Substitutions in an antibody Fv modelled against a Thalassotalea DUF3019 protein

The starting design was an antibody Fv modelled against a DUF3019 domain-containing protein from Thalassotalea, lying across several of its strands and an arginine-rich helix. All structures and changes in binding came from computation, not from measurement. Residues are numbered sequentially along each chain, not by an antibody convention.

Target sequence: MRFKLGVKRWLLIAGILSQPLVNAQEVVLNISPTICIVNKMGEPCTMTVNVNWQTPNAGNYCLYQDAEQLTCWQNTASIATRLNIHLQQNMMFSLRDQETILAQKQIRVNASAPRKFRRKLRAQWSVF

Starting design: VH: QVQLQQPGAELVKPGASVKLSCKASGYDFEYDATHWVKQRPGHGLEWIGEIVVYEDFINYNEKIQKKATLTADKSSSTAFMQLSSLTSEDSAVYYCARTSFYDPVFVWGAGTTVTVSS VL: DILLTQSPAILSVSPGERVSFSCRASQSVGSFLHWYQQRTNGSPRLLIKYGTTLESGIPSRFSGSGSGTDFTLSINSVESEDIANYYCQQILITPLTFGSGTKLEIK

Backbone model:
Amino acid sequence: MRFKLGVKRWLLIAGILSQPLVNAQEVVLNISPTICIVNKMGEPCTMTVNVNWQTPNAGNYCLYQDAEQLTCWQNTASIATRLNIHLQQNMMFSLRDQETILAQKQIRVNASAPRKFRRKLRAQWSVF
Amino acid sequence: QVQLQQPGAELVKPGASVKLSCKASGYDFEYDATHWVKQRPGHGLEWIGEIVVYEDFINYNEKIQKKATLTADKSSSTAFMQLSSLTSEDSAVYYCARTSFYDPVFVWGAGTTVTVSS
Amino acid sequence: DILLTQSPAILSVSPGERVSFSCRASQSVGSFLHWYQQRTNGSPRLLIKYGTTLESGIPSRFSGSGSGTDFTLSINSVESEDIANYYCQQILITPLTFGSGTKLEIK
Repeated sequence: MRFKLGVKRWLLIAGILSQPLVNAQEVVLNISPTICIVNKMGEPCTMTVNVNWQTPNAGNYCLYQDAEQLTCWQNTASIATRLNIHLQQNMMFSLRDQETILAQKQIRVNASAPRKFRRKLRAQWSVF
Repeated sequence: QVQLQQPGAELVKPGASVKLSCKASGYDFEYDATHWVKQRPGHGLEWIGEIVVYEDFINYNEKIQKKATLTADKSSSTAFMQLSSLTSEDSAVYYCARTSFYDPVFVWGAGTTVTVSS
Repeated sequence: DILLTQSPAILSVSPGERVSFSCRASQSVGSFLHWYQQRTNGSPRLLIKYGTTLESGIPSRFSGSGSGTDFTLSINSVESEDIANYYCQQILITPLTFGSGTKLEIK
């Protein structure tokens, strides 16, 4: 479930030092599922998502849905929680340090067939 | 019709364990969350955790001493909560409740009253 | 964790009066707040979901208002059967939390 970005992002060209940033960690934000299914476009979509994030250092971070602050954590370096969300359209979720976006993930709204297909779209294997 | 069946009462001795059951009917038990809630006399309602069989997912309230172990049996549509090392502080009514993936509103069982005799 | 503060702790009113129950969240929960009634020896009964939506089968004298951090449950004409404890619940984010409750007493 946790997404890990491409590898060698933390390259340092050290002229004399052999201290690579092997302990440097990327900011990771995973939200699943990433698709909310409605019967008809324009209807509100409510969904439970799993949220996991990790930062290199403990800090004060907030999760936003577009411009709306959903929740915050103080002095925290990682979280795993469940969150309920409402969407009427595709929306960007972002982990922020104050106004600085550290990571983001889009959740989309799709129209589809009756609700029985949504069970195949639940958190562990989201498609569409 | 969504229903959650719980035994009415359990009398247990201090230091023992008890396994509480919550039998679901009227919905697809595998895909929905089963929650557990504690209510002590004179205290409010306290969320213990949730289990979702399909996701192989268990989530506990981290602020509460870990007395509970959540399990489920898909074939019988039954959720379980085992409480261990019981003390008088564990005497309470324990509710199970259901939420669906798309409608996070609790549907409650009738509750099991656990009495820990000292 | 999101703290829900209910006030007052006890409401004591005569039949037919209007009453209001307050629930304040320590941070916004959007519309993810539910109201429950619990009679003595009963399980919680859903009254209002998502802050404002009256649950099917609940008398129309009950209503809910608010969003974000401030929520109100109202009974426009209290009846003797309304003697109970009333709880709010946030369901935005785990751990799920409940208010401490308001006890309604009828004189």

Light-chain CDR-L3 ran along the target strand from Thr81 to Asn84, hydrogen-bonding to its backbone, while light-chain Phe32 rested against target Thr46, Asn84, Ile85 and His86. The heavy chain supplied acidic partners for the target's arginines: Asp28 for Arg119, Asp32 for Arg122, Glu50 for Arg82, and Glu55 for both Arg82 and Arg122. This design served as the first lead.

1. The first trial combined heavy-chain Y54T with light-chain L92N. Tyr54, in CDR-H2, had grazed target Gln124, while Leu92, in CDR-L3, had packed against target Leu83 and shared a backbone hydrogen bond with Asn84. Together the substitutions were predicted to disfavor binding and were dropped. Thr54 only brushed target Ser126, and Asn92 kept the backbone bond but lost the packing. A polar amide probably suited Leu83 poorly, although neither substitution was tested alone.

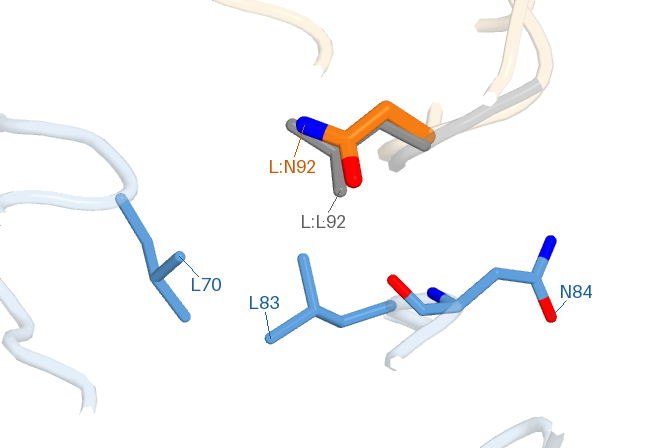
Light-chain L92N near target Leu70, Leu83 and Asn84, with the old side chain in gray, the new one in orange and target residues in blue. Each close-up shows one of several predicted models, with close polar atoms joined by dashes; the discussion ignores those that don't recur across predictions.

2. Light-chain I91S and I93T both altered CDR-L3. Ile91 had hydrogen-bonded to target Asn84 through its backbone, and Ile93 had lain against target Thr71, Thr81 and Leu83. The pair rendered the Fv far less potent in predicted binding and was discarded. No reliable pose emerged, so new contacts could not be assigned. Trading both isoleucines for small polar residues may have removed nonpolar support for the loop.

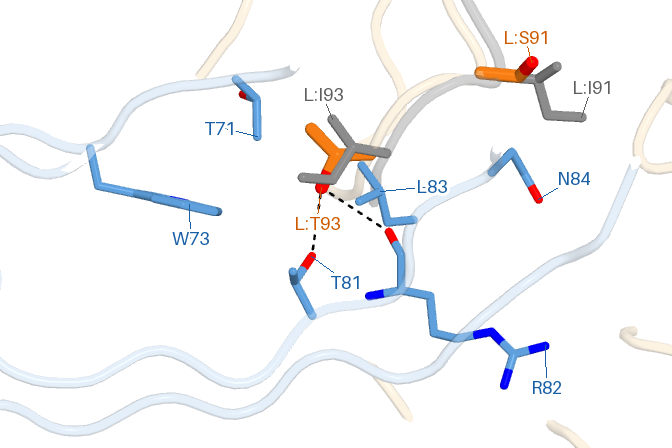
Light-chain I91S and I93T near target Thr71, Trp73 and Thr81 to Asn84.

3. Heavy-chain E50Y and Y102E replaced the CDR-H2 glutamate paired with target Arg82 and the CDR-H3 tyrosine resting on target Arg118. The predicted consequence was weakened binding, and the lead stood. Tyr50 hydrogen-bonded to Arg82 and packed on target Val127 and Phe128, while Glu102 formed salt bridges with target Arg115 and Arg118. These gains may not have repaid the lost charge pairing at Arg82, though the light-chain Leu92 contact with target Leu83 also disappeared.

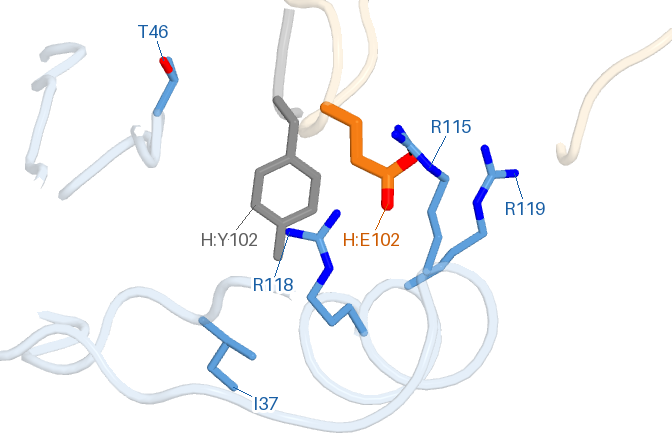
Heavy-chain Y102E near target Arg115, Arg118 and Arg119.

4. Heavy-chain F101Y added a hydroxyl to a CDR-H3 ring that had contacted target Pro33, Met47 and Arg122. The modelled interaction was essentially undisturbed, and the substitution was not retained. Tyr101 packed on Arg122 and hydrogen-bonded to it but left Pro33 and Met47, suggesting an even exchange of nonpolar for polar contact.

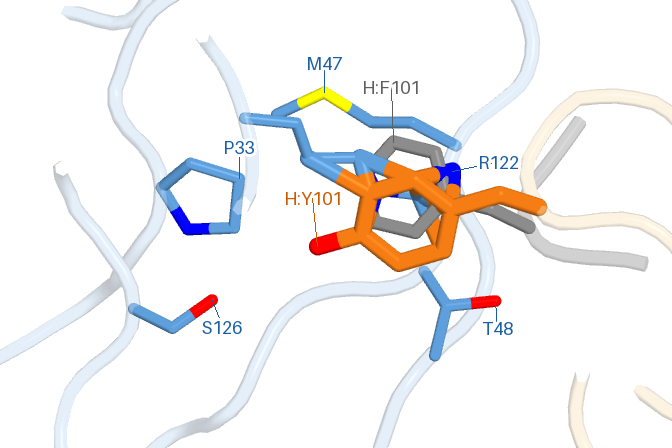
Heavy-chain F101Y near target Pro33, Met47, Thr48 and Arg122.

5. Heavy-chain Y31F removed the hydroxyl from a CDR-H1 tyrosine that had leaned on target Arg122 and hydrogen-bonded to it through the backbone. Its influence on predicted binding was neutral, and Tyr31 stayed. The pose shifted, leaving Phe31 without a steady target contact, which implied that the original contacts were dispensable or were offset in the new pose.

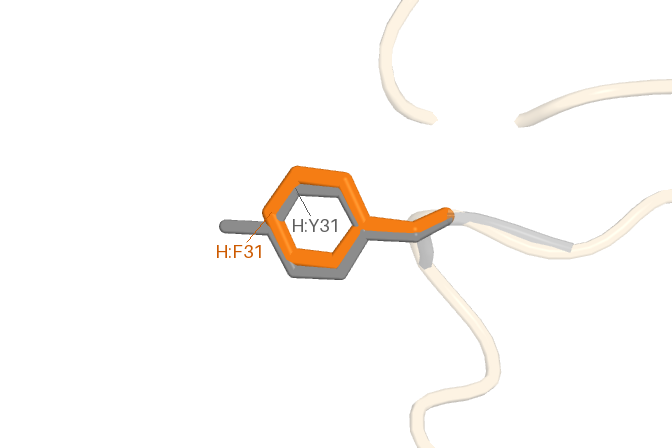
Heavy-chain Y31F, with the old binder laid onto the new pose and no target residue near enough to be drawn.

6. Heavy-chain F57W enlarged the CDR-H2 ring lying against target Arg82. It rendered the Fv more potent in predicted binding, and the variant became the current lead. Trp57 kept Arg82 and also reached target Lys4, Ala80 and Thr81, while heavy-chain Asp32 gained a salt bridge with target Arg119, although heavy-chain Arg98 also approached that like charge. The broader indole probably covered the strand better, and its electron-rich face is well suited to arginine.

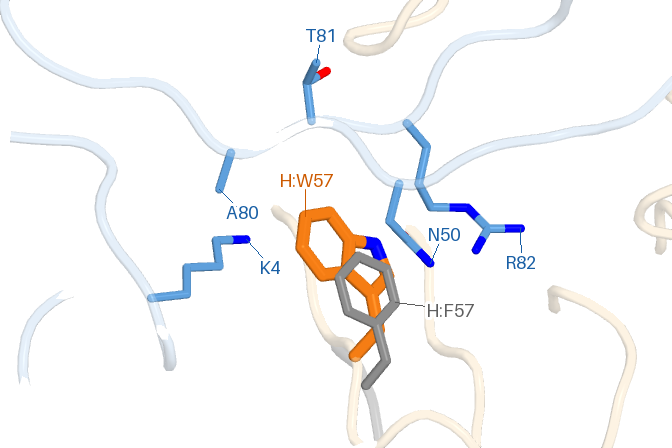
Heavy-chain F57W near target Lys4, Ala80, Thr81 and Arg82.

7. Heavy-chain W57I was paired with light-chain F32P. Trp57 had covered target Lys4 and Ala80 to Arg82, and Phe32, in CDR-L1, had met target Thr46 and Asn84 to His86. The predicted consequence was greatly weakened binding, so both rings were kept. The variant could not be placed on the target with confidence. Aromatic cover had been removed at both ends of the strand, and proline may have distorted CDR-L1, but the contributions could not be separated.

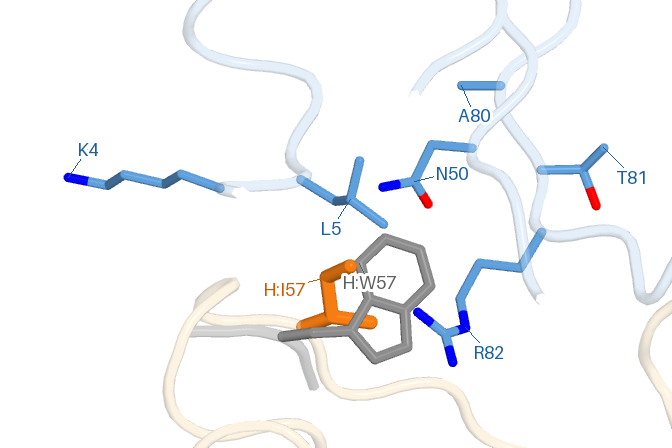
Heavy-chain W57I near target Lys4, Ala80, Thr81 and Arg82.

8. Heavy-chain N59Q lengthened a CDR-H2 amide that had only skimmed target Lys4. With this substitution the modelled interaction was reinforced, and the variant became the current lead. Gln59 lay in faint contact with target Ala80, Thr81 and Arg82, and light-chain Ile93 exchanged target Thr71 for Trp73. Such small differences did not clearly explain the gain.

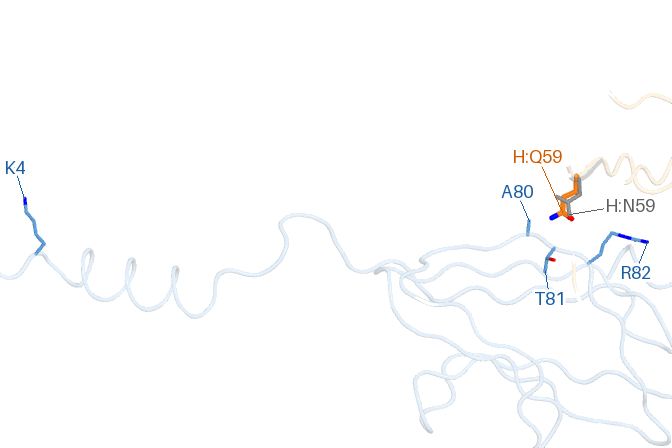
Heavy-chain N59Q near target Lys4, Ala80, Thr81 and Arg82.

9. Light-chain I93W introduced a large ring where isoleucine had nestled against target Trp73, Thr81 and Leu83. It was predicted to disfavor binding strongly and was rejected. Trp93 retained those partners and both packed on and hydrogen-bonded to target Thr71, while heavy-chain Tyr102 lost contact with target Arg115. The contacts did not account for so large a loss; possibly the indole fitted the site less comfortably than a compact aliphatic group.

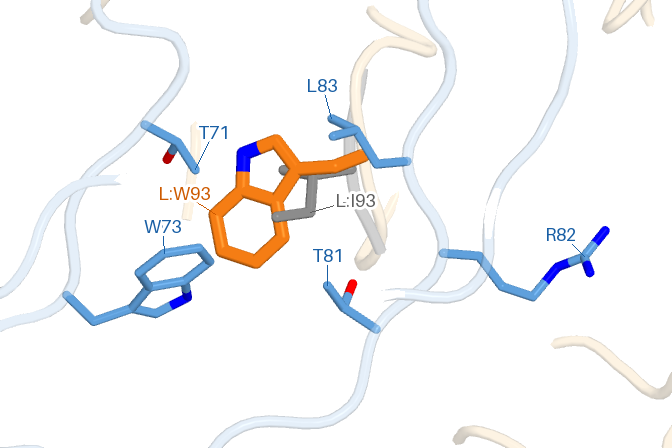
Light-chain I93W near target Thr71, Trp73, Thr81 and Leu83.

10. Light-chain L92Y replaced the leucine that touched target Leu83 and shared a backbone bond with Asn84. The Fv was predicted to be neither more nor less potent, and the current lead was unchanged. Tyr92 preserved those contacts, packed on target Leu70 and hydrogen-bonded to its backbone. The position evidently had room for a ring, but losses elsewhere, including light-chain Ile93 against target Trp73, may have cancelled any benefit.

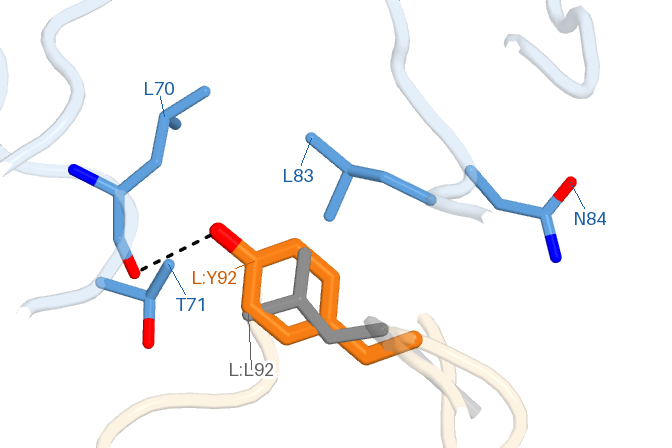
Light-chain L92Y near target Leu70, Thr71, Leu83 and Asn84.

11. Heavy-chain F101L removed a ring that, in the current lead, lay against target Met47, Thr48, Arg118 and Arg122, while its backbone hydrogen-bonded to Thr48. The predicted consequence was preserved binding, and the substitution was not adopted. Leu101 kept only the backbone-to-backbone bond with Thr48, suggesting that aromatic packing here contributed little.

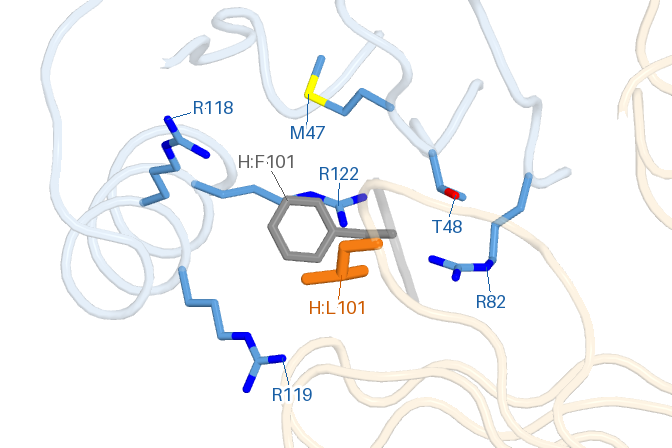
Heavy-chain F101L near target Met47, Thr48, Arg118 and Arg122.

12. Heavy-chain E50R reversed the charge of the glutamate salt-bridged to target Arg82. The modelled interaction was severely undermined, and Glu50 was retained. Arg50 hydrogen-bonded to the backbone of target Phe128 but sat close to the like charge of Arg82, and heavy-chain Glu55 lost its bonds to target Asn50 and Arg122. Attraction had probably become repulsion, consistent with the milder loss in trial 3, where position 50 was uncharged.

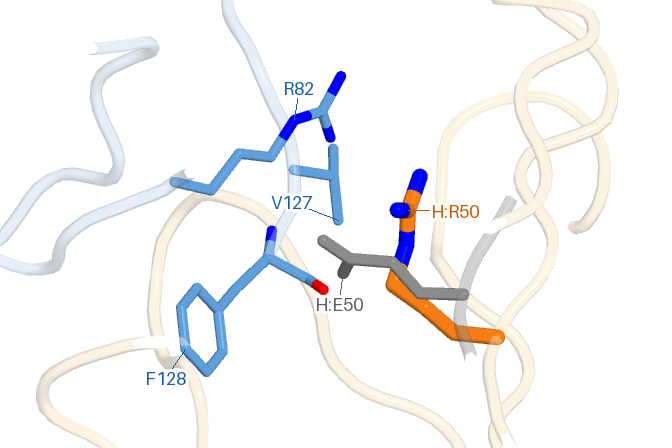
Heavy-chain E50R near target Arg82, Val127 and Phe128.

13. Light-chain I93E placed a carboxylate where isoleucine had met target Trp73, Thr81 and Leu83. It was predicted to disfavor binding and was set aside. Glu93 hydrogen-bonded to target Thr71 but gave up the packing. Taken with the tryptophan result, this suggested a largely nonpolar site that preferred a side chain of moderate size.

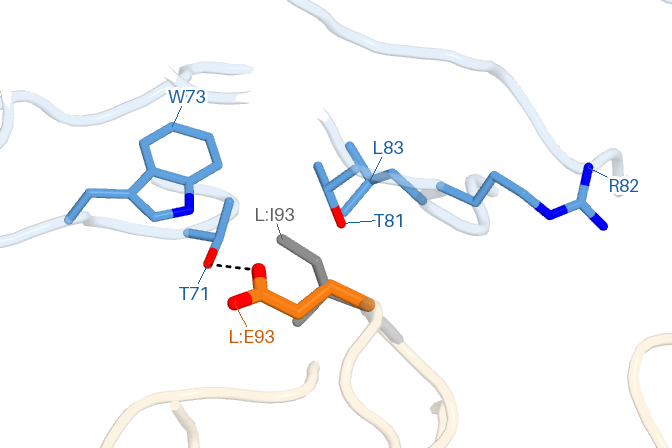
Light-chain I93E near target Thr71, Trp73, Thr81 and Leu83.

14. Heavy-chain D32N was combined with light-chain L92Y. Asp32, in CDR-H1, had paired with target Arg119, and Leu92 had contacted target Leu83 and Asn84. The pair left predicted potency about the same and was not carried forward. Asn32 had no lasting target contact, while Tyr92 again reached target Leu70. Since L92Y alone had been neutral, the Asp32 salt bridge appeared expendable.

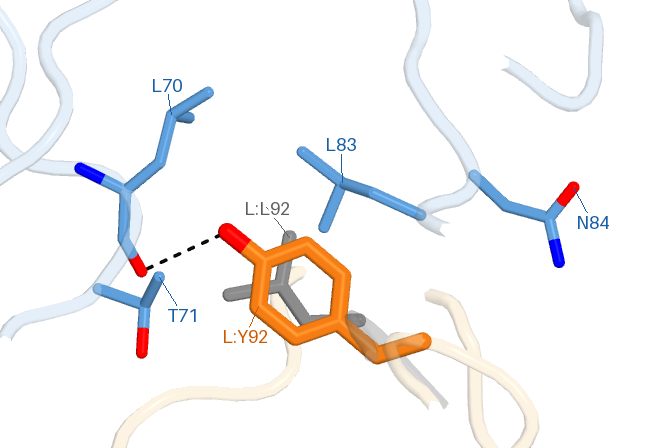
Light-chain L92Y, from the variant with heavy-chain D32N, near target Leu70, Thr71, Leu83 and Asn84.

15. Heavy-chain W57D and F101T replaced the tryptophan over target Ala80 to Arg82 and the phenylalanine against target Met47, Thr48, Arg118 and Arg122. The predicted consequence was weakened binding, and the current lead remained. Asp57 formed a salt bridge with Arg82, but heavy-chain Glu55 lost its own, and Thr101 kept only backbone bonds to Thr48. Because position 101 had tolerated leucine, loss of the indole was the likelier cause, though it was not isolated.

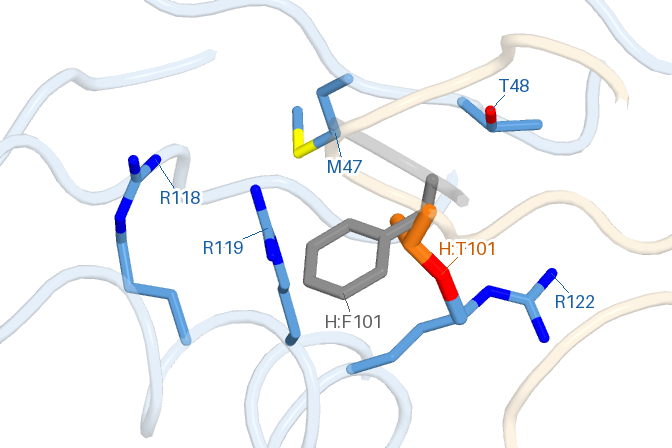
Heavy-chain F101T near target Met47, Thr48, Arg118 and Arg122.

16. Heavy-chain F101Q was joined with light-chain L92F. Phe101 had contacted target Met47, Thr48, Arg118 and Arg122, and Leu92 had contacted target Leu83 and Asn84. With these substitutions the modelled interaction was reinforced, and the variant became the current lead. Gln101 kept the backbone bonds and packing at Thr48 and Arg122, adding side-chain hydrogen bonds to Arg122 and the Thr48 backbone. Phe92 held Leu83 and Asn84 and extended to target Leu70, while heavy-chain Arg98 no longer lay near target Arg119. An amide linking strand and helix and a ring spanning the leucines were both plausible gains, but neither could be credited alone.

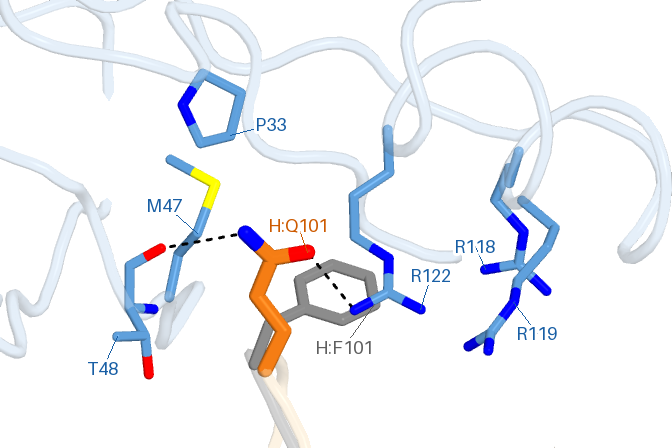
Heavy-chain F101Q near target Met47, Thr48, Arg118 and Arg122.

The best design overall carried heavy-chain F57W, N59Q and F101Q with light-chain L92F. It was predicted to bind far better than the starting design, through a confidently modelled interface.

Final design: VH: QVQLQQPGAELVKPGASVKLSCKASGYDFEYDATHWVKQRPGHGLEWIGEIVVYEDWIQYNEKIQKKATLTADKSSSTAFMQLSSLTSEDSAVYYCARTSQYDPVFVWGAGTTVTVSS VL: DILLTQSPAILSVSPGERVSFSCRASQSVGSFLHWYQQRTNGSPRLLIKYGTTLESGIPSRFSGSGSGTDFTLSINSVESEDIANYYCQQIFITPLTFGSGTKLEIK

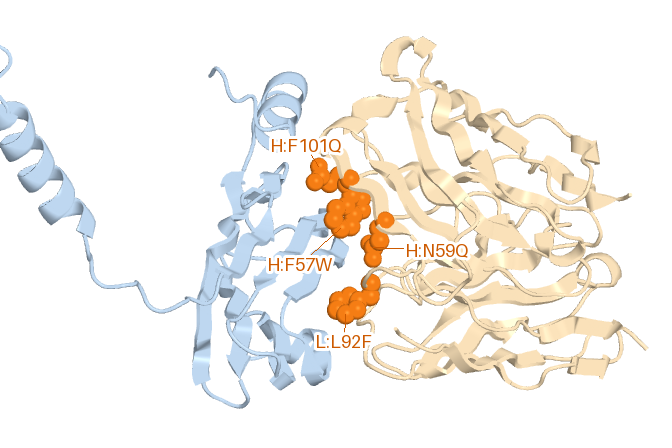
The whole final complex, with the target in pale blue, the binder in pale orange and side chains that differ from the start as orange spheres.

The predictions favored a binder built around the target strand from Ala80 to His86. On the light chain, this meant backbone hydrogen bonds from positions 91, 92 and 94, leucine or an aromatic ring at 92 against target Leu83, and isoleucine at 93. Phe32 also packed on this strand, although it was never varied alone. On the heavy chain, target Arg82 was best served by an acid at position 50 and tryptophan at 57, with Glu55 alongside and glutamine preferred at 59. Heavy-chain position 101 accepted varied side chains, and in the best design its glutamine bridged target Thr48 and Arg122, whereas the contacts of heavy-chain Tyr31 and Asp32 seemed dispensable. The predictions argued against a positive charge facing Arg82, bulk or an acid at light-chain 93, and combinations that stripped aromatic or aliphatic cover from the strand, even when a new salt bridge was gained in exchange.